Side chains at the interface of a nanobody and a DNA repair methyltransferase

The target is a bacterial methylated-DNA--protein-cysteine methyltransferase: MHHQGIGYYESPVGTLLIESQDDAITTVNFLKDIRRQPIVTPVITQCIEELDEYFYKGRKFFTVEIQLNGTDFQKRVWNELTTIPFGTTTSYEDIALRIGDIKSIRAVGVANGQNPIAIIVPCHRVIGKNGDLVGYGGGMDNKEWLLHHEGSLLKQLSLFD

The starting binder is a nanobody of 124 residues: QVQLVESGGGLVQAGGSLRLSCAASRRLSDLALVAWFRQAPGKEREFVAKIQIRSGITTYGDSVKGRFTISRDNAEYLVYLQMDSLKPEDTAVYYCAAIERYSTVPITEENYYWGQGTQVTVSS

In silico complex, binder last:
């Protein structure tokens, strides 16, 4: 028996679609299409509360249960992303080294962009070797906003005032 | 800083029941989760049960599903582990563990606060 949840959170980076299956979050993504009928479950409610705390009340680590569905390679990349602390960044090369395959930098970038659970699995914290933001599924403005929120790009944002 | 104190362990016949308690030095609302682990002599520590404090969602290890129930009290300082249909292989030291709601470190077992443990012995 599968228990699906569907919820929405109005964030500083736009409306987030939140989905769950069997009491674990499977999706946090930037809403791009029409809203579906909400199915609010306890794990959806917890996820919304933790996102609100991340944006407004100083939460740095998420405790809500997640479930990552994908290939073995994708899951290796996504699991490595969860180790990147709030307020820090790492490179695609560093992720490739950590998963044991330096030749996989491009594939790491693709997998990073395919992250199904934005913010909680912090793909926005992976940047280019020279500090270039490169790309992000929610758009470069949102990536920059998230990094500024976390204190990792304060100097770059102040230069563009 | 969270201090945890387990109680309720003891000797029980196979097929019997015990209820363990974990008393926290902080309100449960200050915690993200509370979990029970156990360690039998010569074996690695094994996950038993977890409760996510805010959502009430519970998770169980495969070896105890259907026999053990994790819950919390209304006074918000105690977490319980109800152990039914006990078997000799349930003999172990049982540990309560928790982590803060607003942890400043990753949510992993090495960063949990741990109690001292309580012995459960199930005789055949």
């Amino acid at each position: 028996m599968h228990h699906q949840g569907i919820g929405y959170y109005e964030s500083p980076v736009g409306t987030l679609l939140i989905e769950s299956q069997d009491d674990a979050i499977t999706t946090v993504n930037f809403l791009k299409d029409i809203r579906r009928q909400p199915i609010v479950t306890p794990v959806i409610t917890q996820c919304i509360e933790e996102l609100d705390e991340y944006f407004y009340k100083g939460r740095k680590f998420f405790t809500v249960e997640i479930q990552l569905n994908g290939t073995d390679f994708q899951k290796r990349v996504w699991n490595e992303l969860t180790t990147i602390p709030f307020g820090t960044t790492t490179s695609y090369e560093d992720i490739a080294l950590r998963i044991g395959d330096i030749k996989s930098i491009r594939a790491v970038g693709v997998a990073n962009g395919q992250n199904p659970i934005a913010i909680i699995v912090p793909c926005h914290r992976v940047i280019g070797k020279n500090g270039d933001l490169v790309g992000y599924g929610g758009g470069m403005d949102n990536k920059e906003w998230l990094l500024h929120h976390e204190g990792s790009l304060l100097k770059q944002l102040s230069l563009f005032d | 800083q969270v201090q945890l104190v387990e109680s309720g362990g003891g000797l029980v016949q196979a097929g019997g029941s015990l209820r363990l308690s974990c008393a926290a030095s902080r309100r449960l609302s200050d915690l993200a989760l509370v979990a029970w682990f156990r360690q039998a002599p010569g074996k690695e520590r094994e996950f038993v049960a977890k409760i996510q404090i805010r959502s009430g969602i519970t998770t169980y290890g495969d070896s105890v599903k259907g026999r053990f129930t994790i819950s919390r009290d209304n006074a918000e300082y105690l977490v319980y582990l109800q152990m039914d249909s006990l078997k000799p292989e349930d003999t172990a030291v049982y540990y309560c563990a928790a982590i803060e709601r607003y942890s400043t470190v990753p949510i992993t077992e090495e960063n949990y606060y741990w109690g001292q443990g309580t012995q459960v012995t199930v005789s055949s």

The site on the target has a helical part (P42, V43, Q46, E49, E50 and E53) and a loop part (D23 and the stretch from G58 to E65, which includes R59, K60, F61 and T63). Residues are numbered sequentially along each chain, not by an antibody scheme. All structures and binding outcomes here are computer predictions, not measurements. Every swap is made in the nanobody and compared with the running best, initially the starting design, which has no reliably modelled position on the target.

The swap I107->P, in CDR3, is predicted to stabilize the complex. The nanobody now takes up a defined pose, with its P107 packed against the target's F61. Proline offers a compact nonpolar ring to the aromatic side chain and restricts its own backbone, and either property may help. This design becomes the running best.

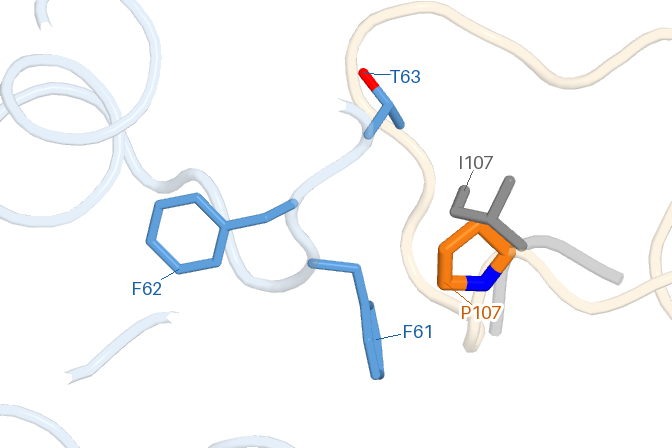
I107->P beside the target's F61, F62 and T63, with the old side chain in gray, the new one in orange and target residues in blue. Dashes in these pictures mark polar contacts in a single prediction; some don't hold up in repeat predictions, and the text doesn't count them.

S103->G, also in CDR3, is predicted to be advantageous. Serine only grazes the target's F61, whereas glycine makes backbone-to-backbone hydrogen bonds with the target's K60 and F61. Having no side chain probably lets the two main chains approach. This appears to outweigh the loss of contacts between the binder's I57 and the target's P42, and between the binder's Y102 and the target's E53. G103 joins P107 in the running best.

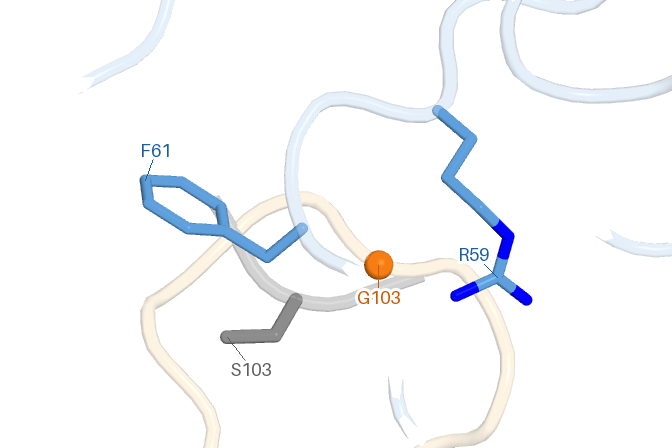
S103->G near the target's R59 and F61.

With V105->R in CDR3, the complex is predicted to be strongly destabilized. Both side chains merely brush the target's F61, so the local contact explains little. Elsewhere, the binder's I57 and Y102 regain contacts, but its G103 loses the hydrogen bond to the target's K60, its R54 loses a salt bridge to the target's E53, and its R101 comes near the like-charged target R59. This rearrangement may account for the cost, and valine stays.

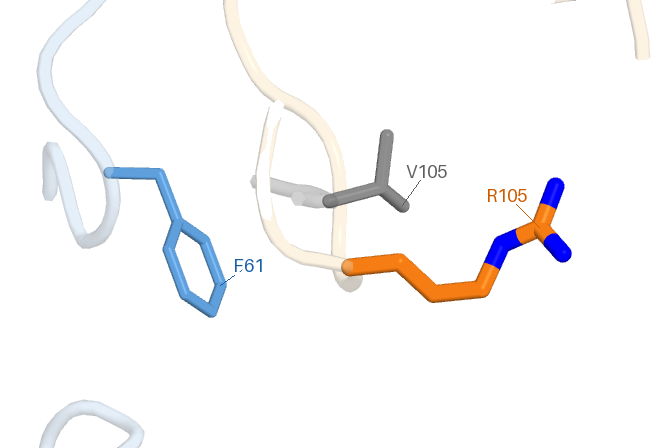
V105->R beside the target's F61.

Y102->G in CDR3 is predicted to be very damaging. The tyrosine has only a glancing contact with the target's R59, yet without it no dependable pose emerges. The ring may support the loop's shape, or a glycine next to G103 may leave the loop too flexible. Tyrosine is retained.

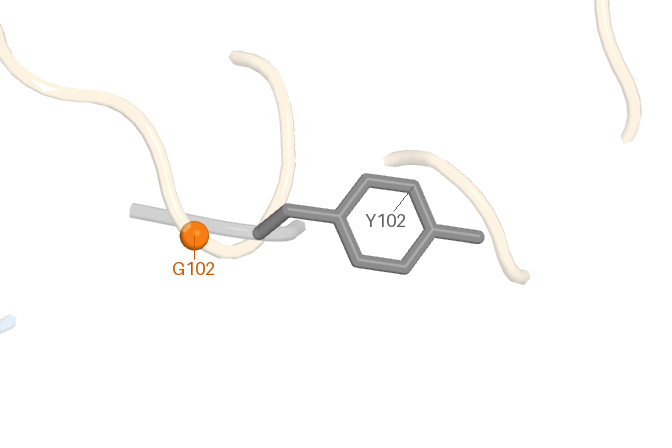
Y102->G, with no target residue close enough to be drawn.

The next design carries P107->E, which is predicted to destabilize the complex severely. Proline's packing on the target's F61 gives way to an uncertain pose. A flexible, charged glutamate probably supplies neither the nonpolar surface nor the backbone restraint of the ring, so P107 remains.

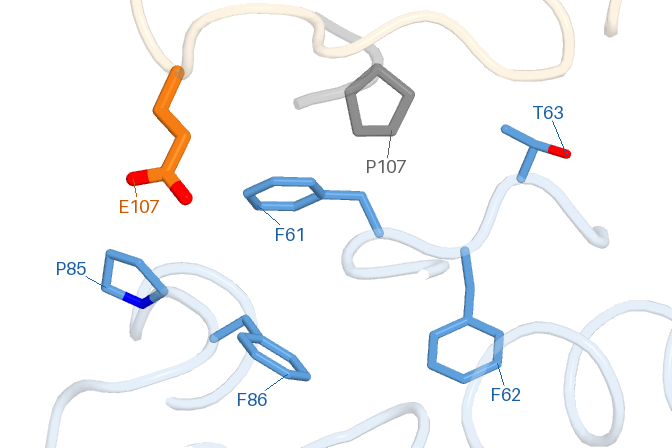
P107->E laid onto the earlier design's pose, with the target's F61, F62, T63, P85 and F86.

For G103->Q, the prediction is heavy damage. The backbone hydrogen bonds to the target's K60 and F61 disappear, and glutamine, like the original serine, only skims F61. New contacts from the binder's I99 to the target's T63 and from its Y102 to the target's E53 do not compensate, and its R101 moves near the target's positive R59. A side chain here seems to obstruct the backbone pairing, and glycine is kept.

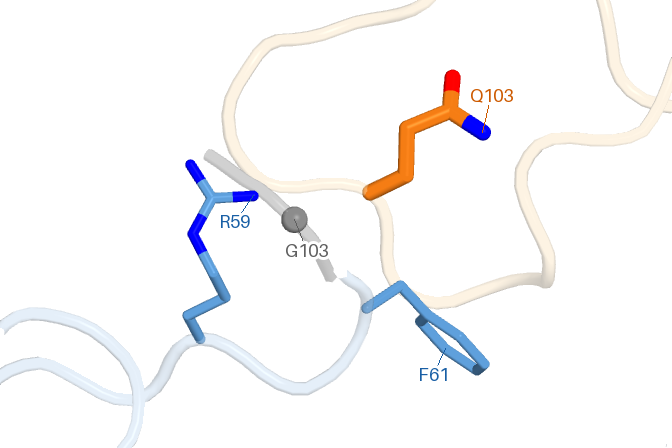
G103->Q near the target's R59 and F61.

In CDR2, Q52->A is predicted to destabilize the complex greatly. The binder's glutamine hydrogen-bonds to the target's Q46 and to the backbone of its T63, linking the helical and loop parts of the site. Alanine is short, lacks a polar side chain and hardly reaches Q46. The swap is dropped.

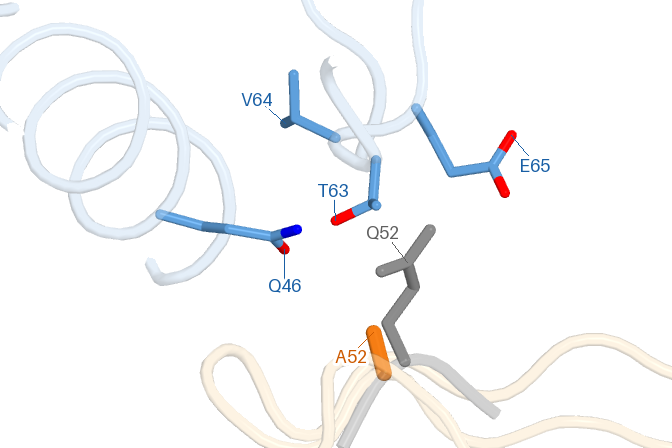
Q52->A among the target's Q46, T63, V64 and E65.

Q52->L is likewise predicted to be highly damaging, and leaves the pose unresolved. Leucine has roughly the bulk of glutamine, but its side chain cannot hydrogen-bond to the target's Q46 or T63. Together with the alanine design, this suggests that the amide matters more than filling the space. Q52 stays.

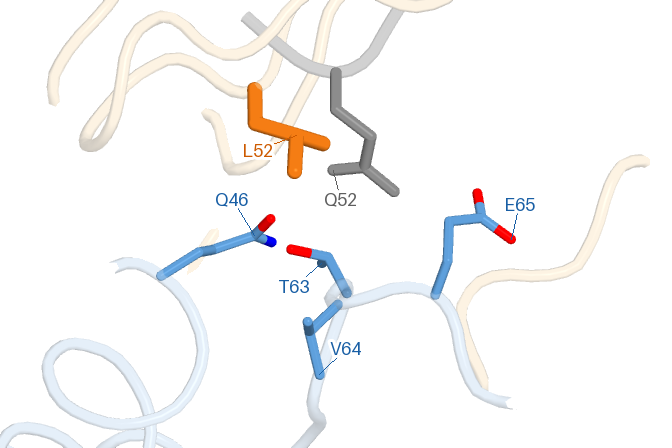
Q52->L among the target's Q46, T63, V64 and E65.

Back in CDR3, P106->I is predicted to destabilize the complex. Isoleucine packs on the target's F61 just as proline does, so the contacts do not explain the difference. A larger hydrophobic group is not automatically better beside an aromatic ring, and the running best is unchanged.

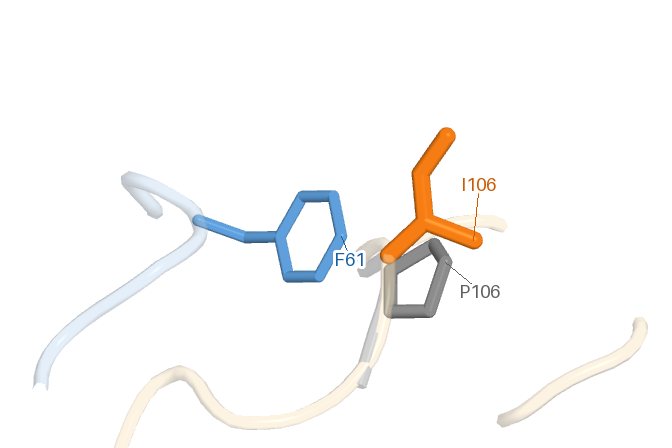
P106->I beside the target's F61.

A large destabilization is predicted for R54->H in CDR2. The binder's arginine packs on the target's E49 and forms salt bridges with E49 and E53, despite lying near the target's positive R59. Histidine packs on the target's Q46 and E49 and hydrogen-bonds to E49, while the binder's I57 regains the target's P42. Shorter and mostly uncharged, histidine makes no salt bridge, which is the likely cost. Arginine is retained.

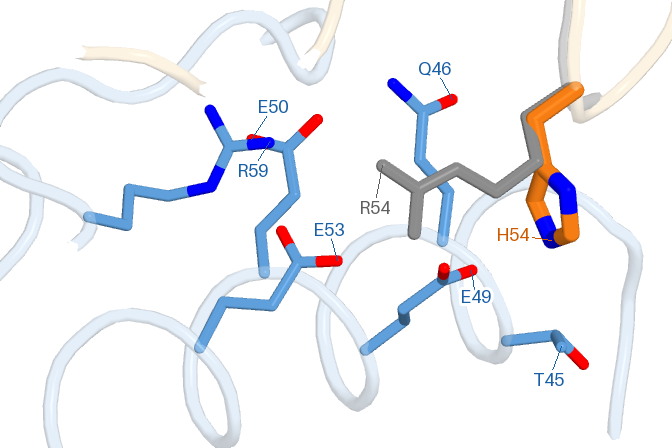
R54->H with the target's T45, Q46, E49, E50, E53 and R59.

At the neighboring CDR2 position, S55->Q is predicted to be damaging. Serine packs on the target's P42 and Q46 and hydrogen-bonds to Q46. Glutamine extends the packing to the target's T45 but loses that bond. Although the binder's I57 and Y102 gain contacts, its R54 parts from the target's E53 and its G103 from the target's K60. The longer side chain may nudge the nanobody out of position, and it is not adopted.

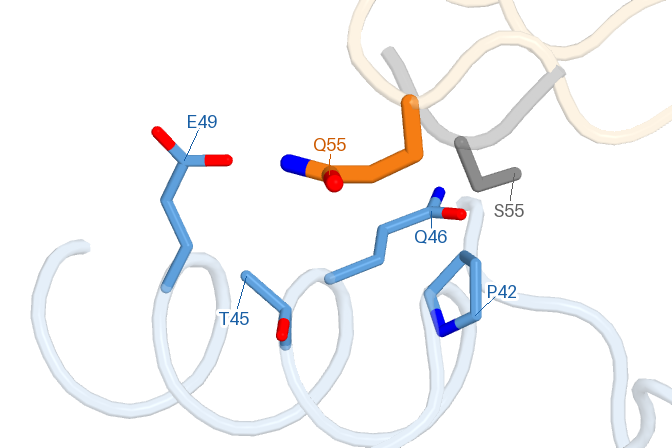
S55->Q with the target's P42, T45, Q46 and E49.

P106->E in CDR3 is predicted to stabilize the complex. Glutamate packs on the target's F61, as proline and isoleucine do, and no new salt bridge appears, so the contacts leave the gain unexplained. Its methylene groups may serve for packing while the carboxylate suits a partly exposed position. The running best now carries G103, E106 and P107.

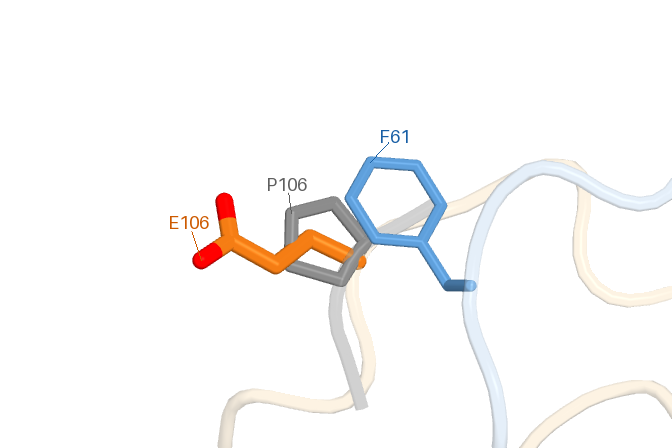
P106->E beside the target's F61.

Made on this new background, V105->R is predicted to be tolerated, with essentially no change. Arginine again only brushes the target's F61, but this time the other contacts hold. Since the backgrounds differ only at binder position 106, the adjacent glutamate may offset the added positive charge. With no gain, valine stays.

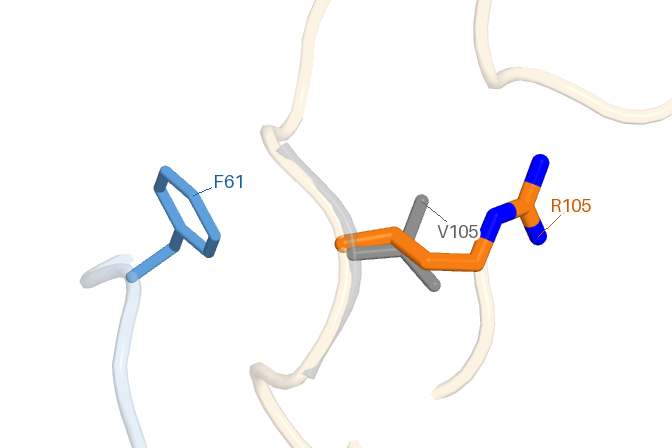
V105->R in the E106 background, beside the target's F61.

E100->D in CDR3 is predicted to leave the stability of the complex about the same. Neither residue makes a lasting contact with the target, and the swap shortens the side chain while preserving its charge. The running best keeps E100.

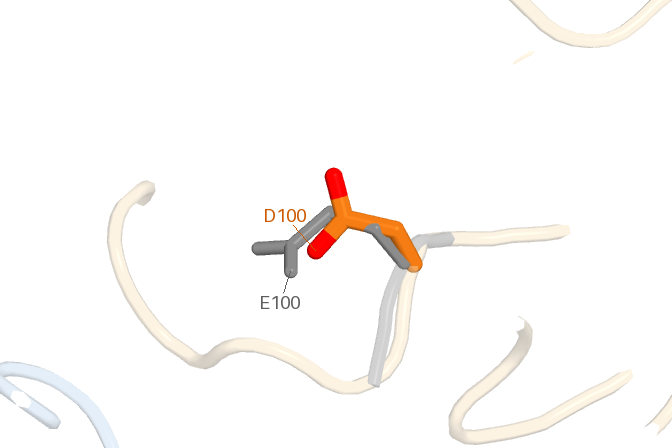
E100->D, with no target residue near enough to be shown.

P107->D is predicted to be severely damaging. As with glutamate, a defined pose with proline on the target's F61 is replaced by an uncertain one. An acid suits binder position 106 in these models, but neither acid suits 107. Since isoleucine also gives no settled pose, the proline ring itself seems important, and it is kept.

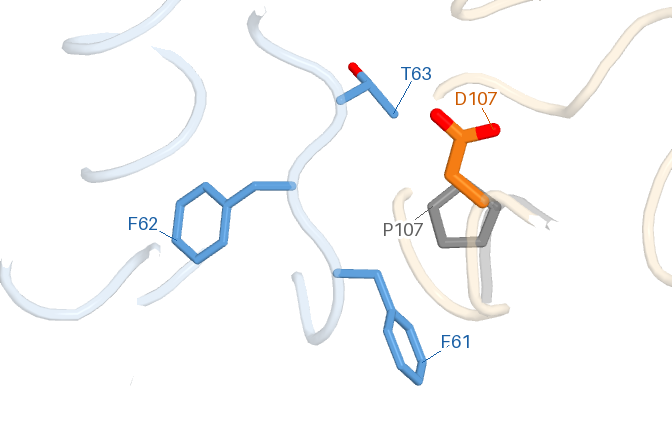
P107->D near the target's F61, F62 and T63.

Restoring the original residue with G103->S is predicted to destabilize the complex sharply. The backbone pairing with the target's K60 and F61 is no longer seen, and the nanobody cannot be placed reliably. Even a small side chain appears to be too much here, so glycine remains.

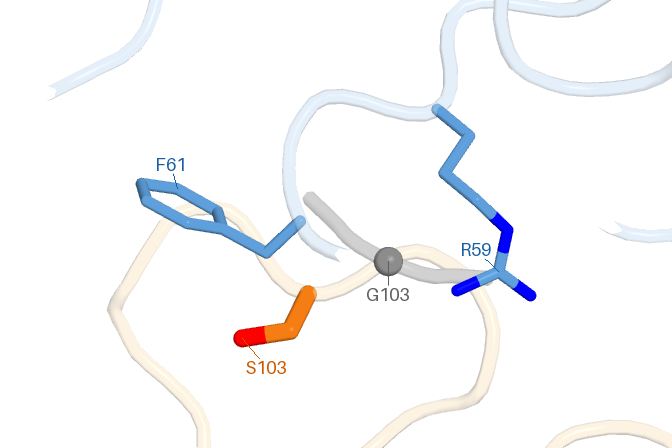
G103->S near the target's R59 and F61.

S55->H in CDR2 is predicted to be damaging. Histidine packs on the target's T45 and Q46 and hydrogen-bonds to its E49, but gives up serine's packing on P42 and bond to Q46. As in the glutamine design, the binder's R54 loses its salt bridge to the target's E53, suggesting that bulk at 55 disturbs its neighbor. Serine stays.

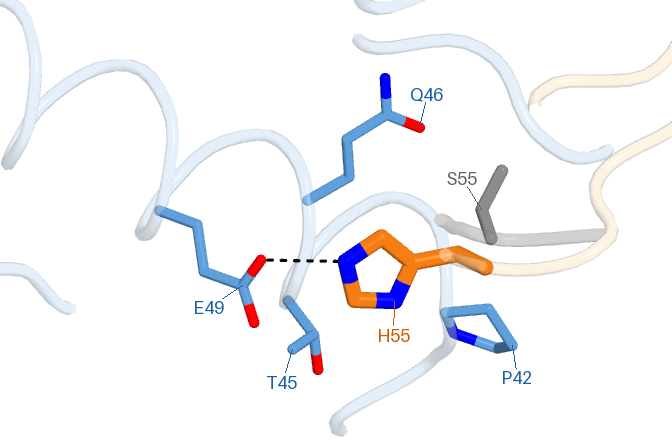
S55->H with the target's P42, T45, Q46 and E49.

The best design overall combines I107->P, S103->G and P106->E. It is predicted to form a far more stable complex than the starting design, although its modelled interface is only moderately certain. Its sequence is: QVQLVESGGGLVQAGGSLRLSCAASRRLSDLALVAWFRQAPGKEREFVAKIQIRSGITTYGDSVKGRFTISRDNAEYLVYLQMDSLKPEDTAVYYCAAIERYGTVEPTEENYYWGQGTQVTVSS

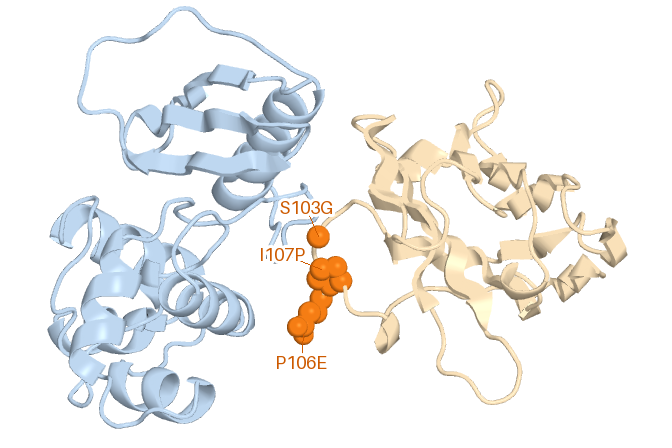
The whole final complex, with the target in pale blue, the binder in pale orange and the side chains that differ from the start as orange spheres.

Against this target, the predictions favor a CDR3 that lies close along the loop around F61. The binder does best with glycine at 103 for backbone pairing with the target's K60 and F61, and with proline at 107 and glutamate at 106 packed on F61. Tyrosine at 102 is worth keeping despite its slight contact. In CDR2, the predictions favor an amide at 52 to link the target's Q46 and T63, a long positive side chain at 54 for the target's E49 and E53, and a small hydroxyl at 55 for the target's Q46.

Other modelled contacts are not tested by swaps. The binder's K50 and R101 form salt bridges with the target's E65 and E53, respectively, while its A32 packs on the target's T63 and its I57 on the target's D23 and V43.

In the binder, the predictions argue against a side chain at 103, acids at 107, isoleucine at 106, glycine at 102, nonpolar residues at 52, histidine at 54 and bulk at 55. Position 100 accepts either acid, while arginine at 105 is predicted to be tolerated beside E106 but not beside P106.